Q: An arginine on one of the target's helices meets both the backbone and the side chains of a small helical binder. The target is a GntR family transcriptional regulator, possibly just one domain: MNRDQFFFHDLSHFPIVTAKHGGAPDGYSASWIREMEMLVNNPQPFVLVVPDMRQEAGHEDRKAMVEWQTTNMPRLRARCRAFIAVERDAEALEKIRKRAEKMARAFDMPFLAVASATEAMQCAREVLGQAGPGGFNLS

The starting minibinder, of 70 residues, is: SEEEALEQALDIADSYYKAIKAAAKRDGDHDIDRLKRAMHKIIAHLAFQFPEISDERIEELFRKYDRKLD

Predicted starting complex, target first:
Amino acid sequence: MNRDQFFFHDLSHFPIVTAKHGGAPDGYSASWIREMEMLVNNPQPFVLVVPDMRQEAGHEDRKAMVEWQTTNMPRLRARCRAFIAVERDAEALEKIRKRAEKMARAFDMPFLAVASATEAMQCAREVLGQAGPGGFNLS
Amino acid sequence: SEEEALEQALDIADSYYKAIKAAAKRDGDHDIDRLKRAMHKIIAHLAFQFPEISDERIEELFRKYDRKLD
């Protein structure tokens, strides 16, 4: 994949893909969807890290992205080994963990939430290189 | 606010509902359970995206669309 075609995803640590957020213009969801299409069409598995779940996108962009993700979850499941959200607030983290567990059951794909970007990167490395049952730390 | 988040979530759910119903009609798909599973997936996703919406209101969304598909 050509890194120069990615504006909303940081591929510098591929196959760990980090979502970038901020300064996005209205209507950016079409470009975001194109980037996701490139990721899921690439045969190499990846892990998606979302360092900030708060999206400053307009409603129509958020709607398009949620619709794309929901519709295309089987394609994501085939290539994306985990979706890892970062939430630093302890109370919000607990709620997101419970919601992530329901997401994982609904889509048959790991959805995880952790307290820091450092934990997210460690979790991503473990998911990509997991050899034993004790390797996950979901906290 | 929870009401603002719920309004946005309902708009997304209704848009998706209309899309899956239109596709099902076009394709002659009569499998109600498949359509319910599709709606359950987007409602779970909305619950993940809108944590300010209470569990009670999320359960209401599940029931709402189950009834609309029955």
């Amino acid at each position: 994949m050509n890194r120069d075609q990615f504006f909303f995803h940081d591929l510098s640590h591929f196959p760990i893909v980090t979502a970038k957020h901020g300064g996005a213009p209205d209507g950016y969801s079409a470009s975001w969807i194109r980037e996701m299409e490139m990721l899921v069409n690439n045969p190499q598995p990846f892990v998606l890290v979302v360092p900030d779940m708060r999206q400053e996108a307009g409603h129509e962009d958020r709607k398009a992205m949620v619709e794309w993700q929901t519709t295309n979850m089987p394609r994501l499941r085939a290539r994306c080994r985990a979706f890892i959200a970062v939430e630093r607030d302890a109370e919000a983290l607990e709620k997101i963990r419970k919601r992530a567990e329901k997401m994982a059951r609904a889509f048959d794909m790991p959805f995880l939430a952790v307290a820091s970007a450092t934990e997210a990167m460690q979790c991503a490395r473990e998911v990509l290189g997991q050899a034993g049952p004790g390797g996950f730390n979901l906290s | 606010s929870e009401e603002e988040a719920l309004e946005q979530a309902l708009d997304i759910a209704d848009s998706y509902y209309k899309a899956i119903k239109a596709a099902a009609k076009r394709d002659g798909d009569h499998d109600i359970d498949r359509l319910k599973r599709a709606m359950h997936k987007i409602i779970a996703h909305l619950a993940f995206q809108f944590p300010e919406i209470s569990d009670e209101r999320i359960e209401e969304l599940f029931r709402k669309y189950d009834r609309k598909l029955d």

How do they fit together?

A: All structures and binding effects here are computed, not measured. That arginine is the target's R99. The binder's first helix lies along the target's H59, K63 and E67, while its second sets F48 in a mostly hydrophobic pocket beside R99.

Q: The first trial makes I42V and F50Y in the starting design. Is that a better binder?

A: No, the two are predicted to be on par, so the start remains the running best. V42, in the second helix, still touches the target's T70. Y50, in the following loop, keeps the target's R62 and adds V66 and a backbone hydrogen bond to R99, without evident benefit.

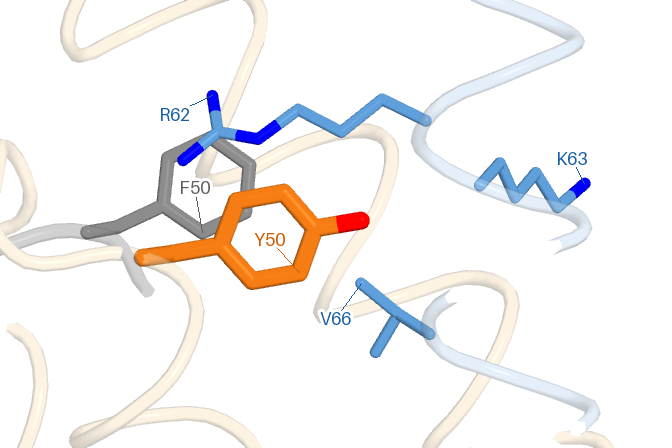
F50Y near the target's R62, K63 and V66, with the old side chain gray, the new one orange and target residues blue. Throughout, dashed lines are the polar contacts of just the one model drawn; the text goes by what most predictions agree on, which may be fewer bonds.

Q: Should Q8W with I12D, in the first helix, bind worse?

A: Yes, it is expected to, and is dropped. W8 shifts from the target's H59 to R62. D12 hydrogen-bonds to H59 but gives up isoleucine's packing against K63, and the binder's D11 loses its salt bridge to that lysine.

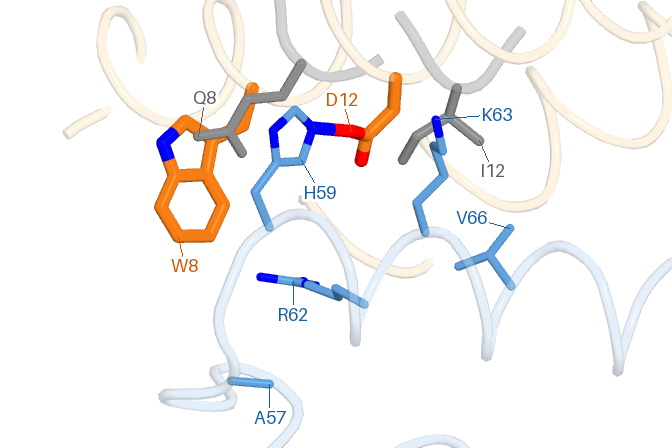
Q8W and I12D near the target's H59, R62 and K63.

Q: How would binding shift with H45F, in the second helix?

A: It is predicted to hold steady, so H45 stays. Phenylalanine spreads onto the target's M73 and F107 but cannot make histidine's hydrogen bonds to Q69 and T70. Gain and loss may cancel.

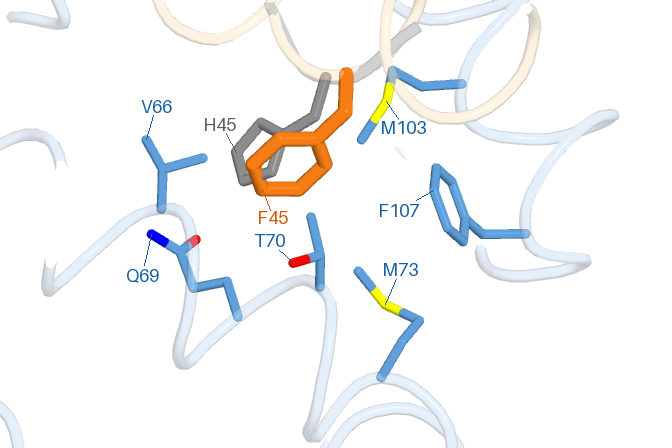
H45F among the target's Q69, T70, M73 and F107.

Q: Do A47S and I53L make a better binder?

A: No, they come out level in the prediction and are not kept. Both positions hydrogen-bond to the target's R99 through backbone, which the swaps preserve. L53 adds a similar bond to the target's K95, to no apparent advantage.

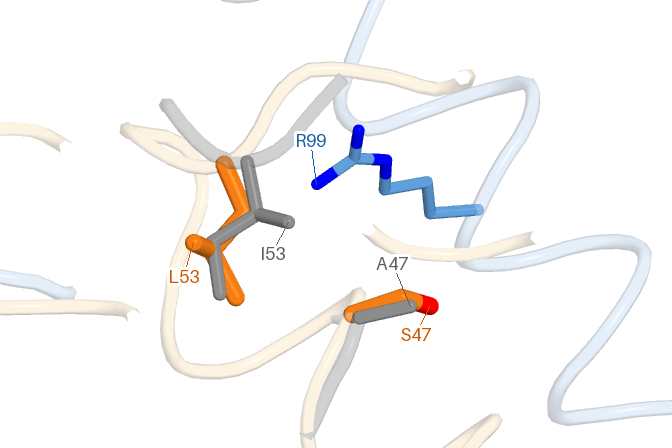
A47S and I53L beside the target's R99.

Q: Would Q49E with P51G weaken binding?

A: No, predicted binding improves, and this becomes the running best. Glutamate, at the end of the second helix, keeps glutamine's backbone bond to the target's R62, adds a salt bridge to it and packs against R62 and V66. G51, in the loop, loses proline's backbone bond to the target's K95. Charge pairing is a plausible cause, though this trial cannot separate the mutations.

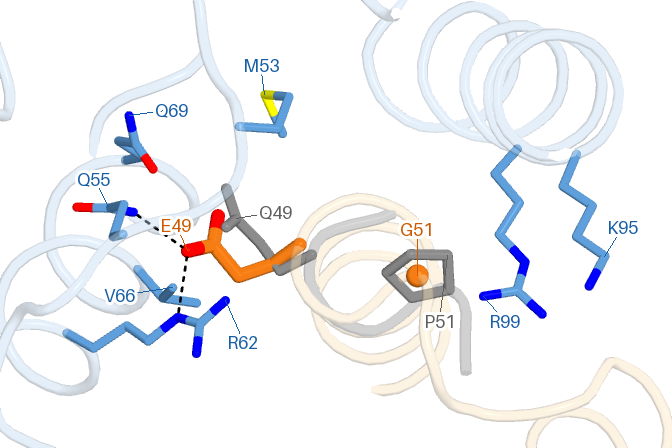
Q49E and P51G near the target's R62, V66, K95 and R99.

Q: What happens with I12L and F48L?

A: Computed binding falls sharply, and both are discarded. L12 touches the target's H59 and K63 as isoleucine does, but L48 no longer reaches F83 and I96, suggesting an underfilled pocket. The salt bridge from the binder's D11 also goes.

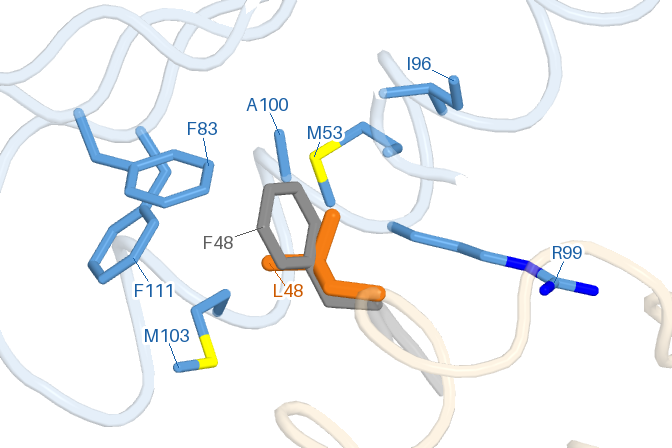
F48L among the target's M53, F83, I96 and M103.

Q: Is the Y16M version a better binder?

A: Yes, by prediction, and it becomes the running best. In the first helix, tyrosine rests on the target's T70, whereas methionine lies against both T70 and E67. Its flexible chain may follow that surface better than a rigid ring.

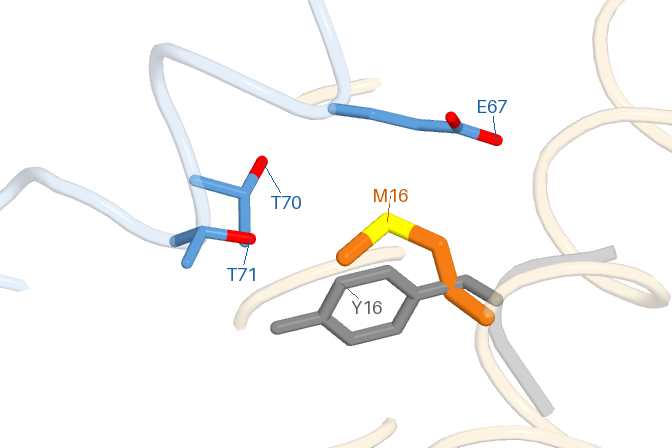
Y16M beside the target's E67 and T70.

Q: Should S15Y with F48Q bind worse?

A: Yes, far worse in the model, so neither stays. Y15 preserves serine's hydrogen bond to the target's E67 and adds packing there and on K63. Q48, however, retains only the target's R99 and M103. A polar amide is probably a poor substitute for a ring in this greasy pocket.

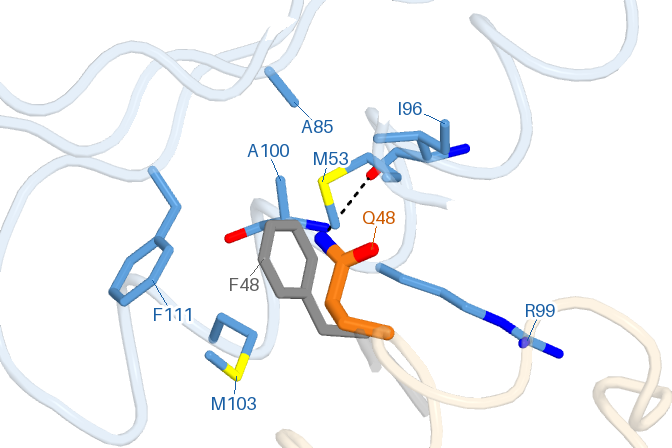
F48Q near the target's M53, R99, M103 and F111.

Q: How does binding respond to A44M and F50D?

A: It is predicted to weaken greatly, and the pair is dropped. M44, in the second helix, presses on the target's K102 and M103, where alanine makes only glancing contact. D50 trades ring packing on the target's R62 for a salt bridge, while the binder's E49 loses its backbone bond to R62. The neighboring acids may compete, but either mutation could be responsible.

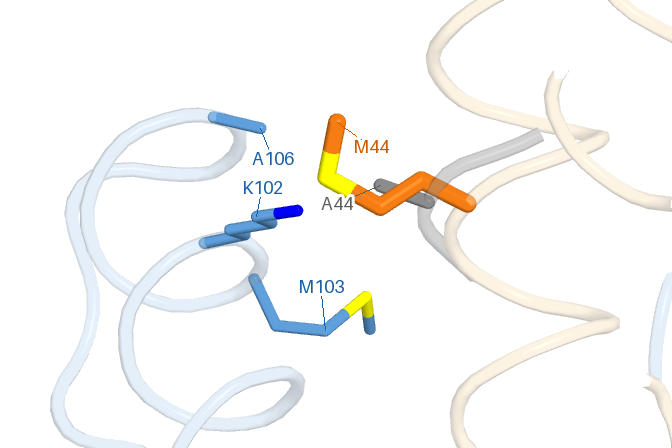
A44M beside the target's K102, M103 and A106.

Q: Are D11L and I12F an improvement?

A: No, expected binding is much poorer, and both are rejected. Leucine escapes aspartate's like-charge neighbor, the target's E60, but forfeits the hydrogen bond to H59 and salt bridge to K63. F12 leaves H59 for V66 and E67, and the binder's S15 loses its bond to E67.

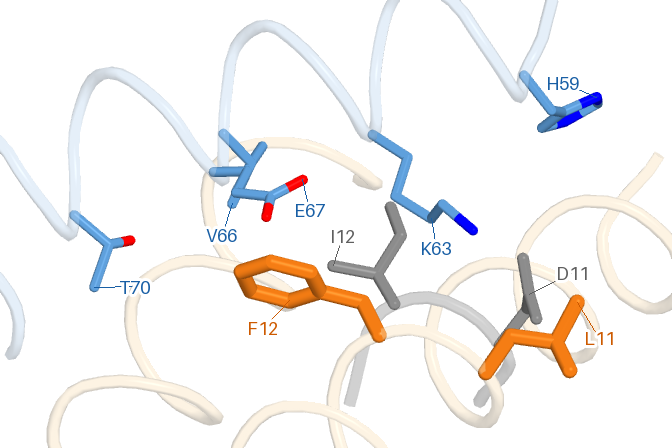
D11L and I12F along the target's H59, K63, V66 and E67.

Q: Would K41V with E49A bind less well?

A: Yes, the prediction is weaker, so the running best stands. V41, in the second helix, covers the target's A106 and F107 as lysine does. A49 loses all steady contact, including the salt bridge to the target's R62, making it the likelier cause.

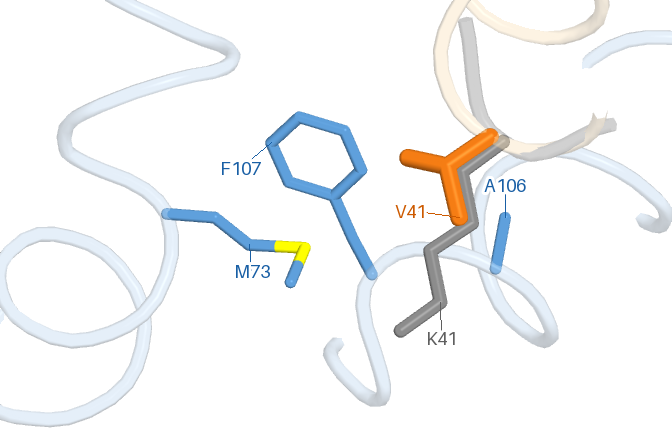
K41V near the target's M73, A106 and F107.

Q: What shift follows from A44S and A47P?

A: A large predicted loss, and neither is kept. S44 only grazes the target, like alanine, and P47 retains the contacts with the target's R99. Those contacts explain little, but proline may distort the helix, since the binder's E49 loses its salt bridge to the target's R62.

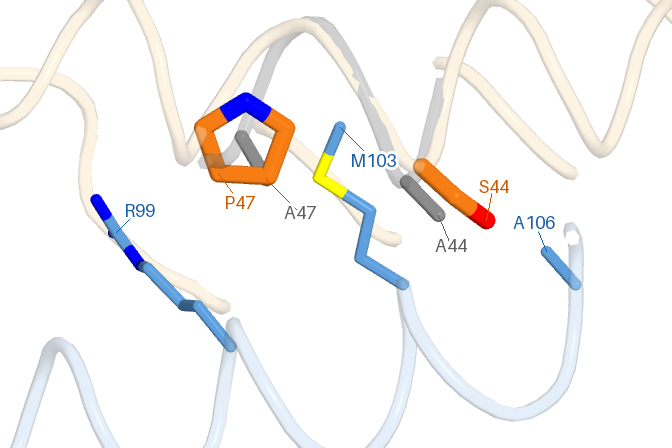
A44S and A47P near the target's R99, M103 and A106.

Q: With M16 now in place, do I12L and F48L give a better binder?

A: No, computed binding is again far poorer, and they are dropped. L12 keeps its partners, while L48 misses the target's F83, I96 and now A100. This time the binder's D11 keeps its salt bridge, which points more firmly to the pocket.

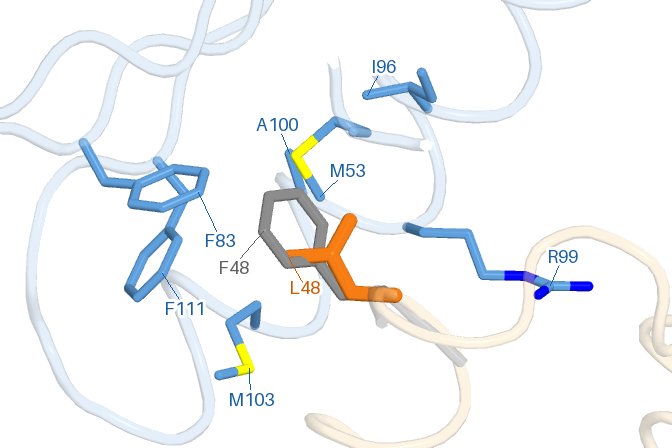
F48L near the target's F83, I96, A100 and F111.

Q: Should F48Y with S54F bind worse?

A: Yes, it is modelled as much worse and set aside. Y48 keeps most of the pocket but loses the target's I96, and its hydroxyl may be costly to bury. In the binder's loop, serine brushes the target's K95 and R99, while F54 finds no steady partner. The binder's E49 also loses its salt bridge.

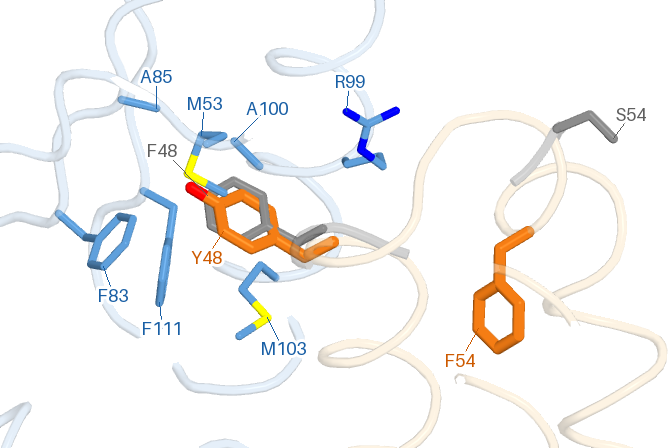
F48Y and S54F, with the target's M53, F83, R99 and F111.

Q: How would I12Y and L46A affect binding?

A: It is expected to drop steeply, so both go. Y12 abandons the target's H59 and K63 for V66, E67 and a hydrogen bond to T70, and the binder's S15 and M16 lose their holds on E67 and T70 respectively. The ring may crowd them. A46, in the second helix, gives up leucine's faint contact with the target's V66.

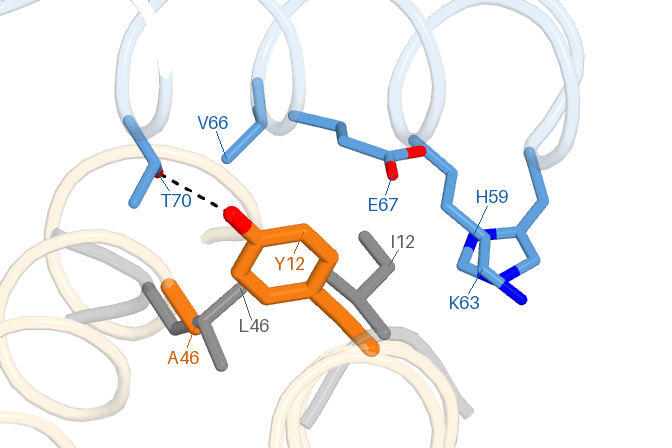
I12Y and L46A near the target's H59, K63, V66, E67 and T70.

Q: Do H45Y and F50Y make a better binder?

A: Yes, they are predicted to, giving a new running best. Y45 adds the target's M73 and keeps a hydrogen bond to Q69, though not to T70. Unlike phenylalanine, it offers both reach and a polar tip. Y50 keeps the same partners, the binder's E49 gains a salt bridge to the target's R54, and the binder's M16 leaves T70. Neither mutation is tested alone, so the credit is shared.

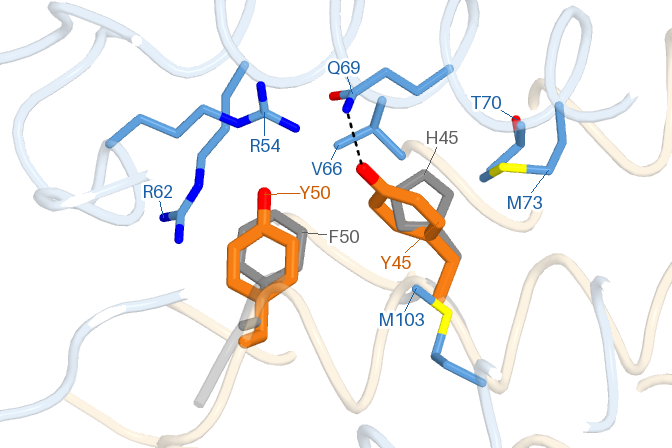
H45Y and F50Y near the target's R54, R62, Q69 and M73.

Q: Would K41R with E49R weaken binding?

A: Yes, severely in the prediction, and they are discarded. R41 keeps lysine's packing on the target's A106 and F107. R49 touches the target's M53 but loses the salt bridges to R54 and R62, and its positive charge probably repels R62.

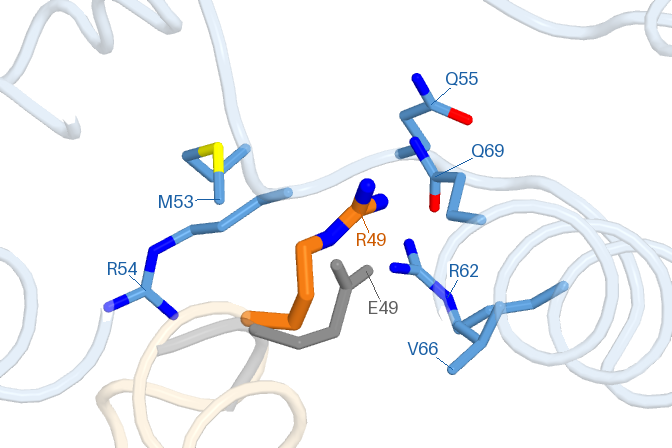
E49R near the target's M53, R54 and R62.

Q: What would E7A and G51L do?

A: Predicted binding weakens, so neither stays. Position 7, in the first helix, has no steady target contact either way. L51 keeps the backbone bond that glycine now makes to the target's K95 and adds packing on I96. Yet the binder's I53 loses K95 and its E49 loses the target's R54, so the loop may need glycine's flexibility.

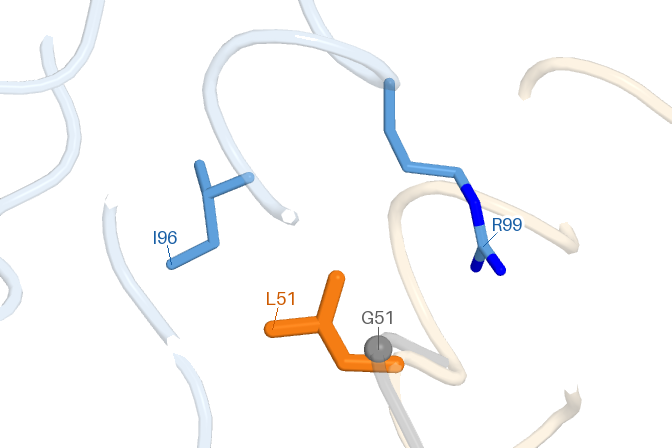
G51L beside the target's I96 and R99.

Q: Is E49Q alone an improvement?

A: No, computed binding is far poorer, and E49 stays. Glutamine is similar in size but neutral. It loses the salt bridges to the target's R54 and R62, along with the backbone bond and packing, and merely skims M53 and R62. This isolated change strongly suggests that the charge matters.

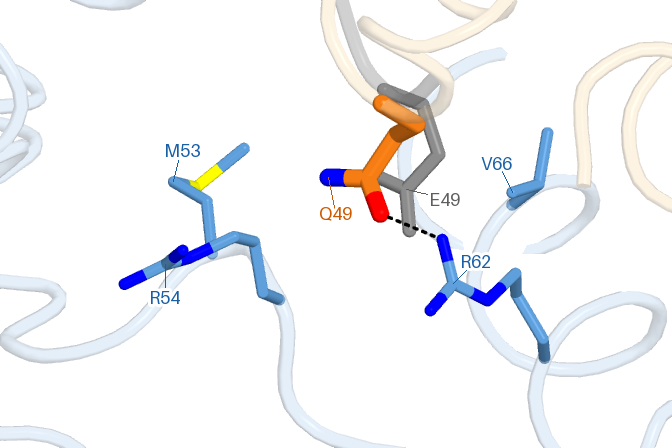
E49Q near the target's M53, R54, R62 and V66.

Q: Which design is best overall?

A: The one carrying Y16M, H45Y, Q49E, F50Y and P51G. It is predicted to bind far better than the start, with a confidently modelled interface: SEEEALEQALDIADSMYKAIKAAAKRDGDHDIDRLKRAMHKIIAYLAFEYGEISDERIEELFRKYDRKLD

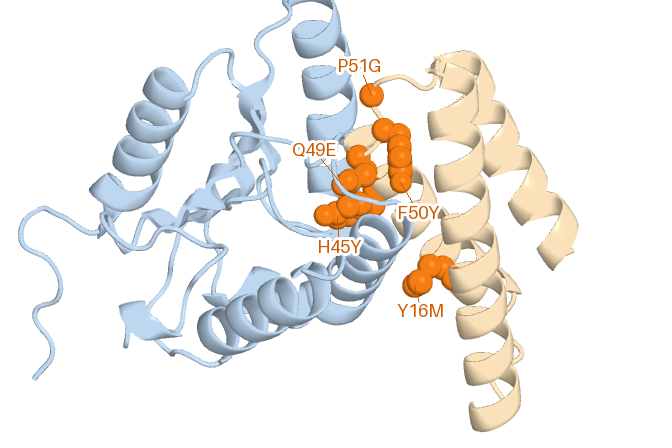
The final complex, with the target pale blue, the binder pale orange and side chains that differ from the start as orange spheres.

Q: What does this target want from a binder?

A: The predictions favor glutamate at binder position 49, facing the target's R54 and R62, and phenylalanine at 48, filling the pocket of M53, F83, I96, A100, M103 and F111. They favor methionine at 16 against the target's E67, and tyrosine at 45, spanning Q69, M73 and F107, together with tyrosine at 50 on R62. The best design also keeps the binder's D11, I12 and S15 against the target's H59, K63 and E67, and a loop with glycine at 51 whose backbone bonds to K95 and R99.

The predictions disfavor a neutral or positive residue at 49. From paired mutations, and so less certainly, they also disfavor smaller or more polar residues at 48, rings or an acid at 12, proline at 47, aspartate at 50 and leucine at 51.